Researcher: The target is an Immunity MXAN-0049 protein domain-containing protein from Bacteroides cellulosilyticus.

Target sequence: MKYYQLIFNLSEESTAITFDHSINISSFELKKINSEEKADLSNTPILFKTDTKDGTKELDVNLSNHGSIIVSEKFKNIFQNEPLVFFPIELDNYSTYSKYYLIKIINFLDCVNETTTKLTYWTAENASFNKKLIGNYKTISNITIYEEKTKGINIFRLKKFTPIILVSQKFVDAFILNKCDGLKFIPVILSEQ

Starting minibinder: MTEKEKLEKKAIEGFLRFEDDGSVPREYIEAIKKLSLKELFRIGEPYGISQFEVLHFYMNVLD

Modelled complex:
């Protein structure tokens, strides 16, 4: 099955509502959303401040100014059976047509072919400022993955380079068929066994 | 050059040093921390600094 690198569409973002920051959830807790750490925010309404200076267009997928992924109710209805956790958000000072959700991507997979992918690594020498990085990727390009290591999962982060999200052809087809916006997709090369 | 432009140039230099050898002086890290992701994406684009390089630094280096 083909996989794609998920790209936030900055052209569409330039005229869209900006989800700026949460006014009631700390940045420390929000960082758990993008990490392997379990996030339990189900008992806390998440309040977000919006900024409409660039525009008021509503997108199905958004990146907040502090790195949270925020999705529309339309996106949630399409992808609710995928390995994602949806946290309802409320907007402090703006009314929207859609409800919105902060998402956590549950799966972090170690599927990169480290021989053919162009990589450099964090080492003890260059990661003294954050030793948790040692052994993870420092730079990554020309990504090649082992399909069997994806476990057929339709959306996941790279375990050793967590900003990169990969999605399956099934995810892309559903996104396009339902006319969702906010993302672009770049094909990923499948490795030979 | 404005204070904003000085801050932006320092942030760009930080990313370039990070890409080179990972040795980023603290003043460049502090400059990056003062800018939003939206601002960092905008200023990085002309220098070929991808959204993932910005996010990597923001998510994993700036904790």
């Amino acid at each position: 099955m083909k996989y794609y690198q998920l790209i936030f569409n900055l052209s569409e973002e330039s005229t869209a509502i900006t989800f700026d920051h949460s006014i009631n959830i700390s940045s420390f807790e929000l960082k758990k959303i993008n990490s392997e750490e379990k996030a339990d925010l189900s008992n806390t309404p998440i309040l977000f401040k919006t900024d409409t200076k660039d525009g008021t267009k509503e997108l199905d997928v958004n990146l907040s100014n502090h790195g949270s992924i925020i999705v529309s109710e339309k996106f949630k209805n399409i992808f609710q059976n995928e390995p994602l956790v949806f946290f309802p958000i409320e907007l402090d000072n703006y009314s929207t047509y859609s409800k919105y959700y902060l998402i956590k991507i549950i799966n972090f997979l170690d599927c990169v072919n480290e021989t053919t992918t162009k990589l450099t690594y964090w080492t003890a020498e260059n990661a003294s400022f954050n030793k948790k990085l040692i052994g993870n990727y420092k730079t990554i390009s020309n990504i090649t993955i082992y399909e069997e290591k994806t476990k057929g999962i339709n959306i996941f982060r790279l375990k050793k380079f967590t900003p990169i999200i990969l999605v399956s052809q099934k995810f892309v087809d559903a996104f396009i068929l339902n006319k969702c916006d906010g993302l672009k997709f770049i094909p990923v090369i499948l490795s030979e066994q | 050059m404005t204070e904003k432009e000085k801050l932006e140039k320092k942030a760009i230099e930080g990313f370039l040093r990070f890409e080179d050898d990972g040795s980023v002086p603290r003043e460049y890290i502090e400059a990056i921390k003062k800018l939003s992701l939206k601002e960092l994406f905008r200023i990085g684009e002309p220098y070929g600094i991808s959204q993932f390089e910005v996010l990597h630094f923001y998510m994993n280096v700036l904790d």

Modeller: Every structure and outcome here comes from computational prediction, with nothing measured in an assay.

Researcher: What does Q51W do in the binder's fourth helix?

Modeller: It ranks worse. Q51 rests against target F8 and hydrogen-bonds to its backbone. Tryptophan keeps the F8 contact and reaches target L63, but loses the hydrogen bond, while binder L55 and H56 leave target L63 and K138, respectively. The extra bulk seems a poor trade for a well-placed amide.

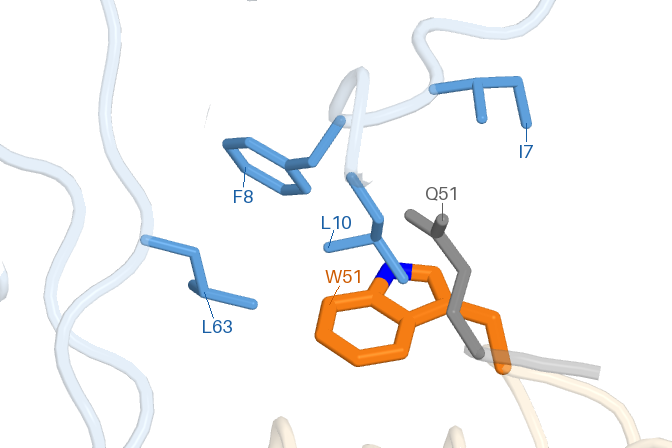
Q51W beside target I7, F8, L10 and L63, with the old side chain gray, the new one orange and target residues blue. Each close-up shows one of several predicted models, with close polar atoms joined by dashes; only those that persist from model to model count as bonds in the text.

Researcher: What about L37K and F41Y in the third helix, with L62M in the tail?

Modeller: Predicted affinity falls. K37 forms a salt bridge with target E13, but gives up leucine's backbone hydrogen bond to target N65 and its contact with H66. Y41 keeps target L10 and loses L63, while M62 adds a backbone bond to target K31. The new polar links apparently don't cover the losses, though no single mutation can be blamed.

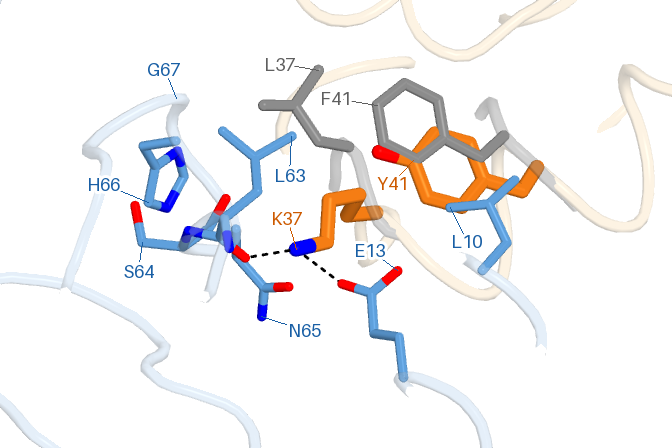
L37K and F41Y with target L10, E13 and L63 through G67.

Researcher: And K38Q, L55D and L62I together?

Modeller: That variant scores far below the baseline, and its placement is too uncertain to read new contacts. K38 had a hydrogen bond to target T18 and a salt bridge to D54, L55 lay against target L63 and P163, and binder L62 only grazed target K31. Putting aspartate against a hydrophobic patch is a plausible cause, but losing the lysine's charge could matter too.

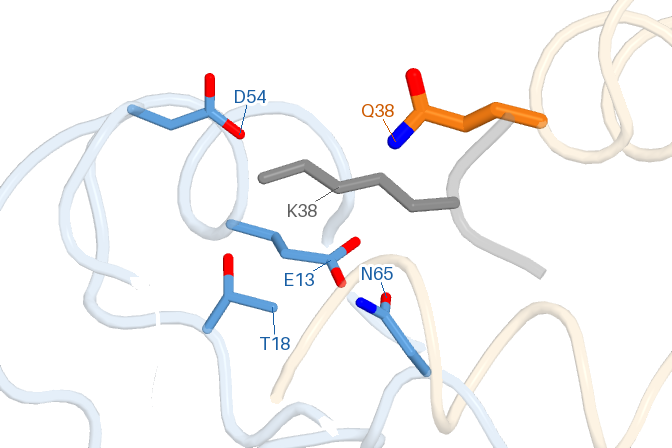
K38Q laid onto the earlier design's pose, near target E13, T18, D54 and N65.

Researcher: How does L35F in a loop fare with F52A in the fourth helix?

Modeller: Predicted affinity rises, and this becomes the baseline. Binder position 35 has no lasting target contact with either residue. F52 touched target Q5, I7 and I164, whereas alanine keeps only I164. The contacts don't explain the gain; the ring may have crowded the interface, or F35 may help the binder's fold.

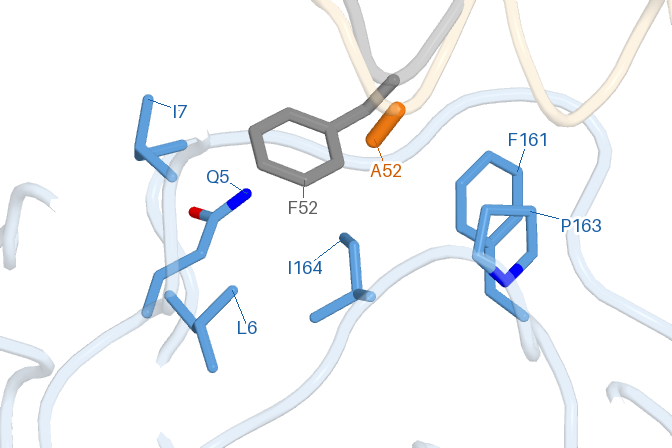
F52A among target Q5, L6, I7, F161, P163 and I164.

Researcher: With those in place, what about F41L, R42N and H56Y?

Modeller: The ranking holds about level, so the baseline stays. L41 retains target L10 but loses L63, and position 42 only brushes the target before and after. Y56 preserves histidine's hydrogen bond to target W122 and its contacts with F161 and P163, and also leans on W122. Tyrosine offers both a ring and a polar group, which may make it a workable substitute.

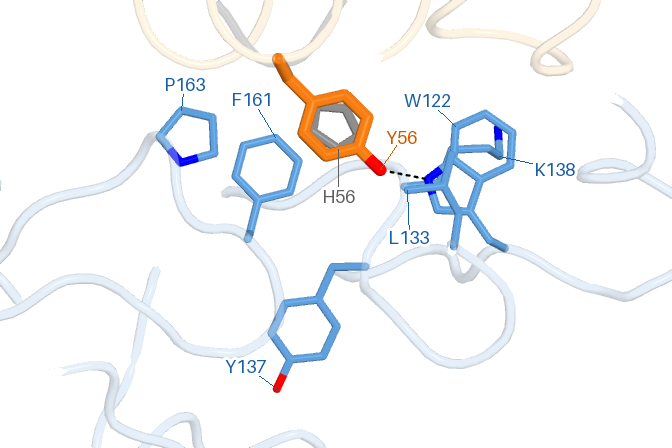
H56Y with target W122, L133, Y137, K138, F161 and P163.

Researcher: Suppose the mutations are K38V and H56F.

Modeller: Predicted affinity is essentially unchanged. Valine loses lysine's hydrogen bond to target T18 and most of its contact with E13. F56 cannot hydrogen-bond to target W122, but nestles against W122, L133, F161 and P163. Neither bond looks indispensable, although added hydrophobic contact could be offsetting their loss.

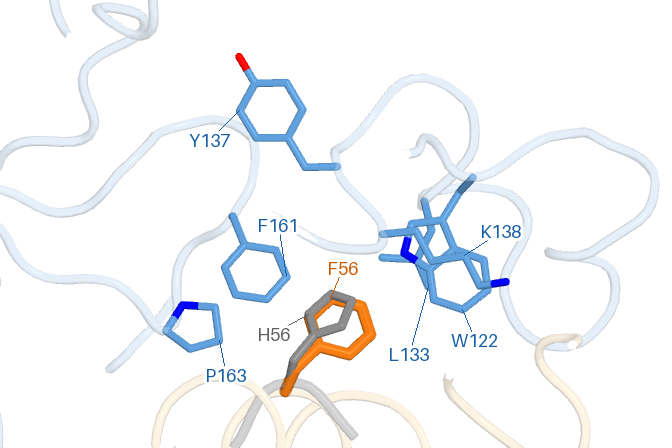
H56F with target W122, L133, Y137, K138, F161 and P163.

Researcher: What does N60Q do by itself, late in the fourth helix?

Modeller: It scores about even with the baseline and isn't kept. The longer amide stays against target L133 and adds a hydrogen bond to N130. That bond may merely replace bonds to water, leaving little net gain.

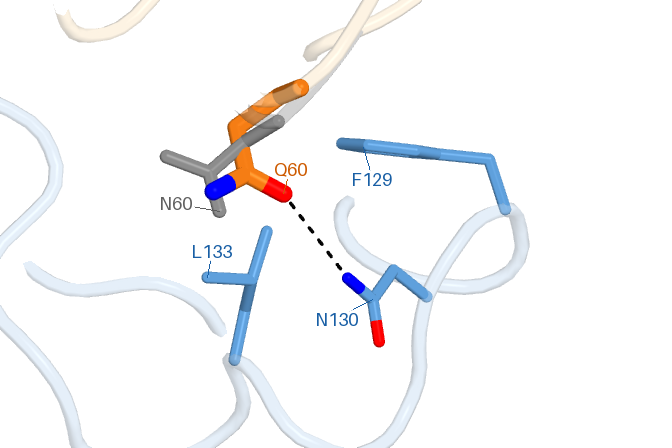
N60Q near target F129, N130 and L133.

Researcher: How about L37M and E45W, both in the third helix?

Modeller: The pair ranks worse. Methionine extends leucine's contacts with target N65 and H66 to L63 and G67, while binder Y58 loses its hydrogen bond to target H66. Position 45 makes no consistent target contact either way, so any effect of the tryptophan is probably indirect. The contacts leave the cause unsettled.

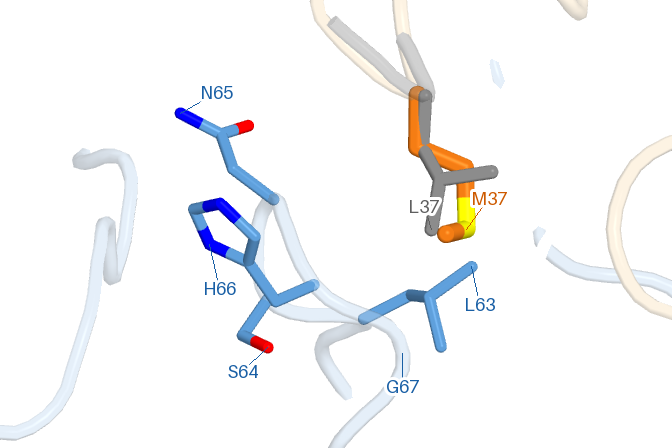
L37M beside target L63 through G67.

Researcher: What happens with Q51D and N60E?

Modeller: Predicted affinity falls sharply. D51 loses both the hydrogen bond and the packing at target F8, and only skims L10; binder A52 also leaves target I164. E60 contacts target N130 and L133 just as the tolerated glutamine did. I suspect position 51, since aspartate is shorter and cannot donate a hydrogen bond to a backbone carbonyl, but the charge at 60 may contribute.

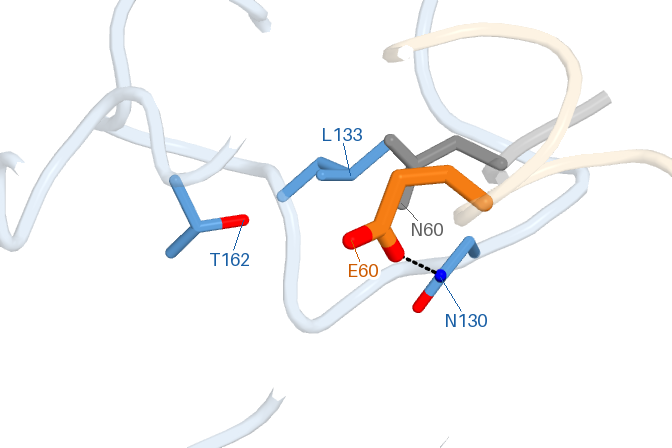
N60E near target N130, L133 and T162.

Researcher: And L55I alone?

Modeller: There is no appreciable change in rank, and leucine stays. Both residues sit against target P163, while binder L37 shifts from target H66 to L63. This spot seems to accept either branching pattern in a hydrophobic side chain of that size.

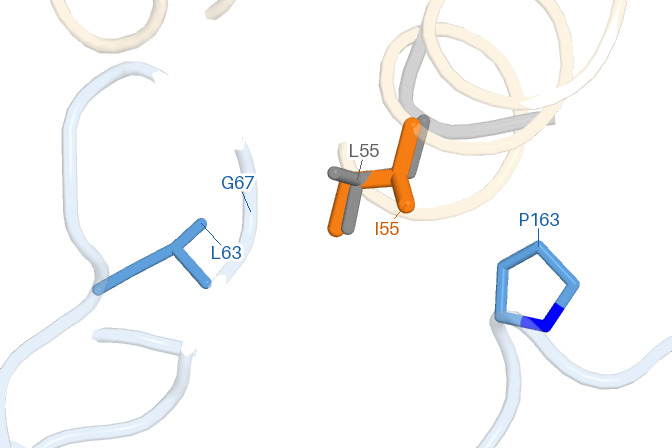
L55I with target L63, G67 and P163.

Researcher: What about K38A, F41I and R42Q along the third helix?

Modeller: They score below the baseline. Alanine gives up lysine's contacts with target E13 and T18, isoleucine keeps target L10 but loses L63, and glutamine loses arginine's light touch on the target. Other substitutions at these positions were tolerated, so the cost may be cumulative, including the removal of both positive charges near target E13.

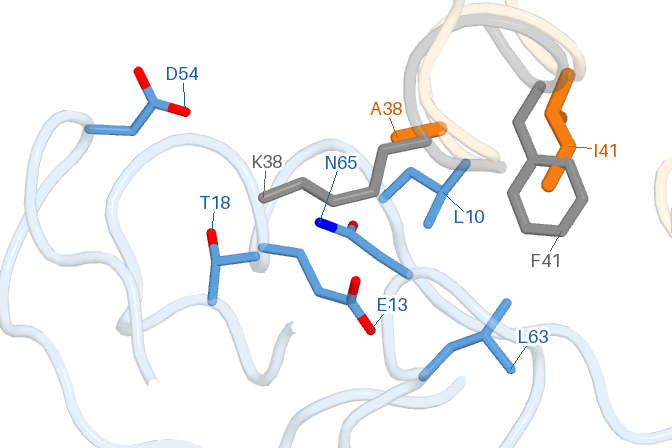
K38A and F41I with target L10, E13, T18, D54, L63 and N65.

Researcher: How does E19F in the first helix do with L37F?

Modeller: The variant ranks alongside the baseline and isn't adopted. F19 keeps the backbone hydrogen bond to target K138 and adds packing against K138 and T139. F37 holds target N65 and H66 and spreads to L63 and G67. Broader contact brings no predicted benefit here, though opposing effects could be cancelling.

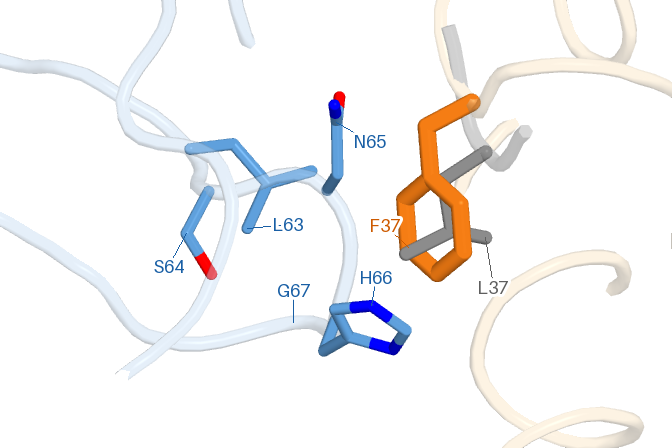
L37F beside target L63 through G67.

Researcher: And S23K in a loop, with L37V?

Modeller: This scores above the baseline and replaces it. K23 only just reaches target E125, where serine had no regular contact. V37 keeps target N65 and H66 and restores the backbone-to-backbone hydrogen bond with N65, and neighbouring binder S36 regains N65 too. A compact side chain may let the main chains settle together, although the lysine could share the credit.

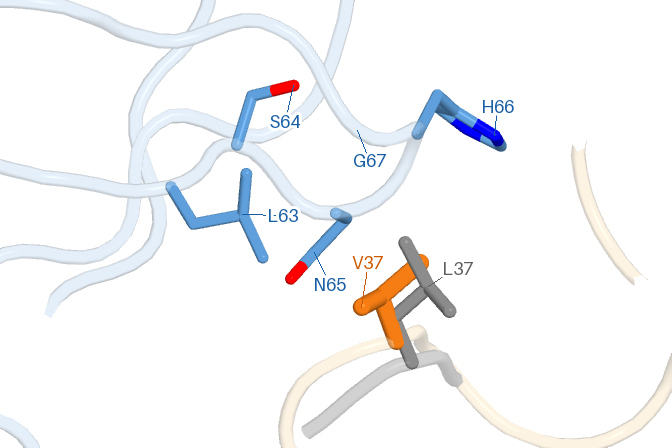
L37V beside target L63 through G67.

Researcher: From there, what does E19M do?

Modeller: Predicted affinity rises, so methionine is carried forward. The backbone hydrogen bond to target K138 persists. Binder H56 gains target L133 and binder M59 gains target T162, while binder Y58 loses its bond to target H66. The gain belongs to this mutation, but its local contacts don't explain it. Evidently the predictions don't require an acid beside target K138.

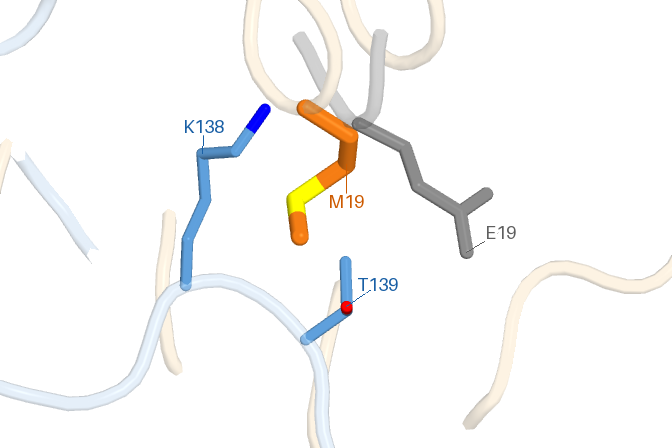
E19M next to target K138 and T139.

Researcher: What about M59D and V61M in the fourth helix, with D63N at the binder's C-terminus?

Modeller: The combination ranks better and becomes the baseline. D59 trades methionine's packing on target N34, T162 and P163 for a backbone hydrogen bond to target K31. M61 stays on target F129, and binder N63 rests against target K31 in place of a salt bridge. Binder A52 and L55 gain target P163 as binder H56 leaves it, and binder D21 reaches target N126. The helix may seat better, but the mutations' contributions can't be separated.

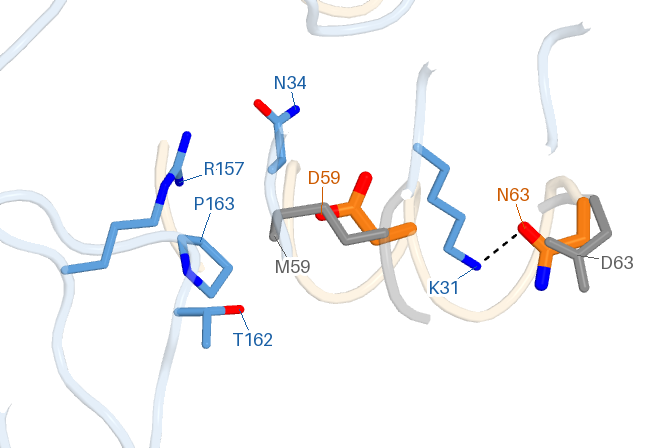
M59D and D63N with target K31, N34, R157, T162 and P163.

Researcher: What is the effect of D21Q in a loop and R42G in the third helix?

Modeller: Predicted affinity falls. Q21 loosens aspartate's contact with target N126, glycine removes arginine's hydrogen bond to the backbone of target L10, and binder M19 no longer packs against target K138. Glycine also tends to destabilize helices, so either mutation could be responsible.

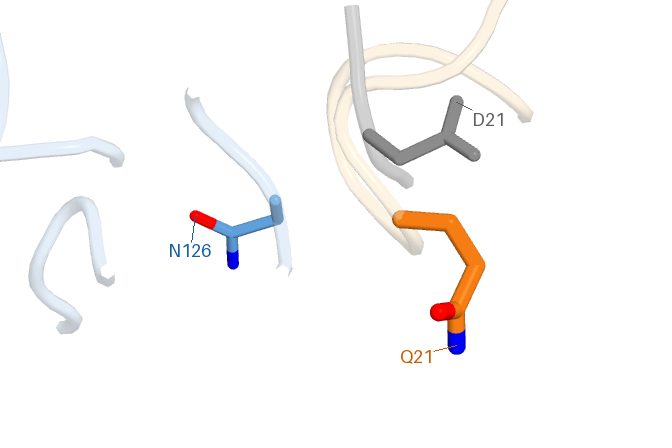
D21Q beside target N126.

Researcher: Which design is best overall?

Modeller: The one carrying E19M, S23K, L35F, L37V, F52A, M59D, V61M and D63N. It ranks far better than the start, and its interface is predicted with confidence.

Final sequence: MTEKEKLEKKAIEGFLRFMDDGKVPREYIEAIKKFSVKELFRIGEPYGISQAEVLHFYDNMLN

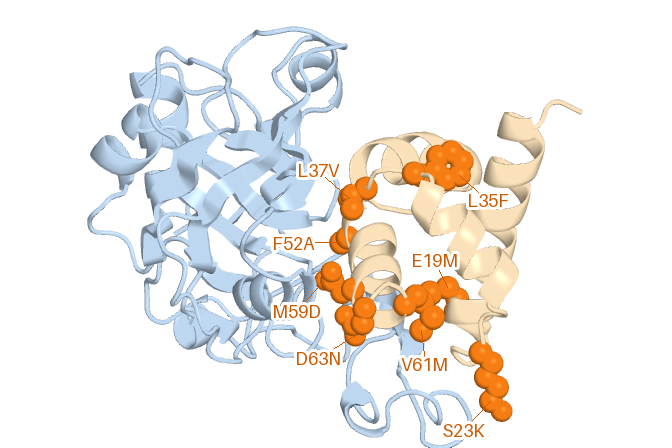
The whole final complex, with the target pale blue, the binder pale orange and side chains that differ from the start as orange spheres.

Researcher: So what does this target want from a binder?

Modeller: The predictions favor hydrophobic contact anchored by hydrogen bonds to the target's backbone. In the binder's third helix, that means compact V37 at target N65 and H66, F41 across target L10 and L63, and long, basic K38 and R42 near target E13 and L10, though some substitutions there are tolerated.

In the fourth helix, they favor glutamine at 51 for target F8, a small residue at 52 near target I164, leucine or isoleucine at 55 on target P163, and an aromatic ring at 56 by target W122 and F161. Binder Y58 meets target H66, and binder D59 and N63 meet target K31. Binder F18 and M61 cover target F129, while methionine is preferred to glutamate at 19, beside target K138.

They disfavor tryptophan at 51 and, less certainly because these came with other mutations, aspartate at 51 or 55, glycine at 42, and trimming positions 38, 41 and 42 together. Larger side chains and extra contacts do not reliably raise predicted affinity.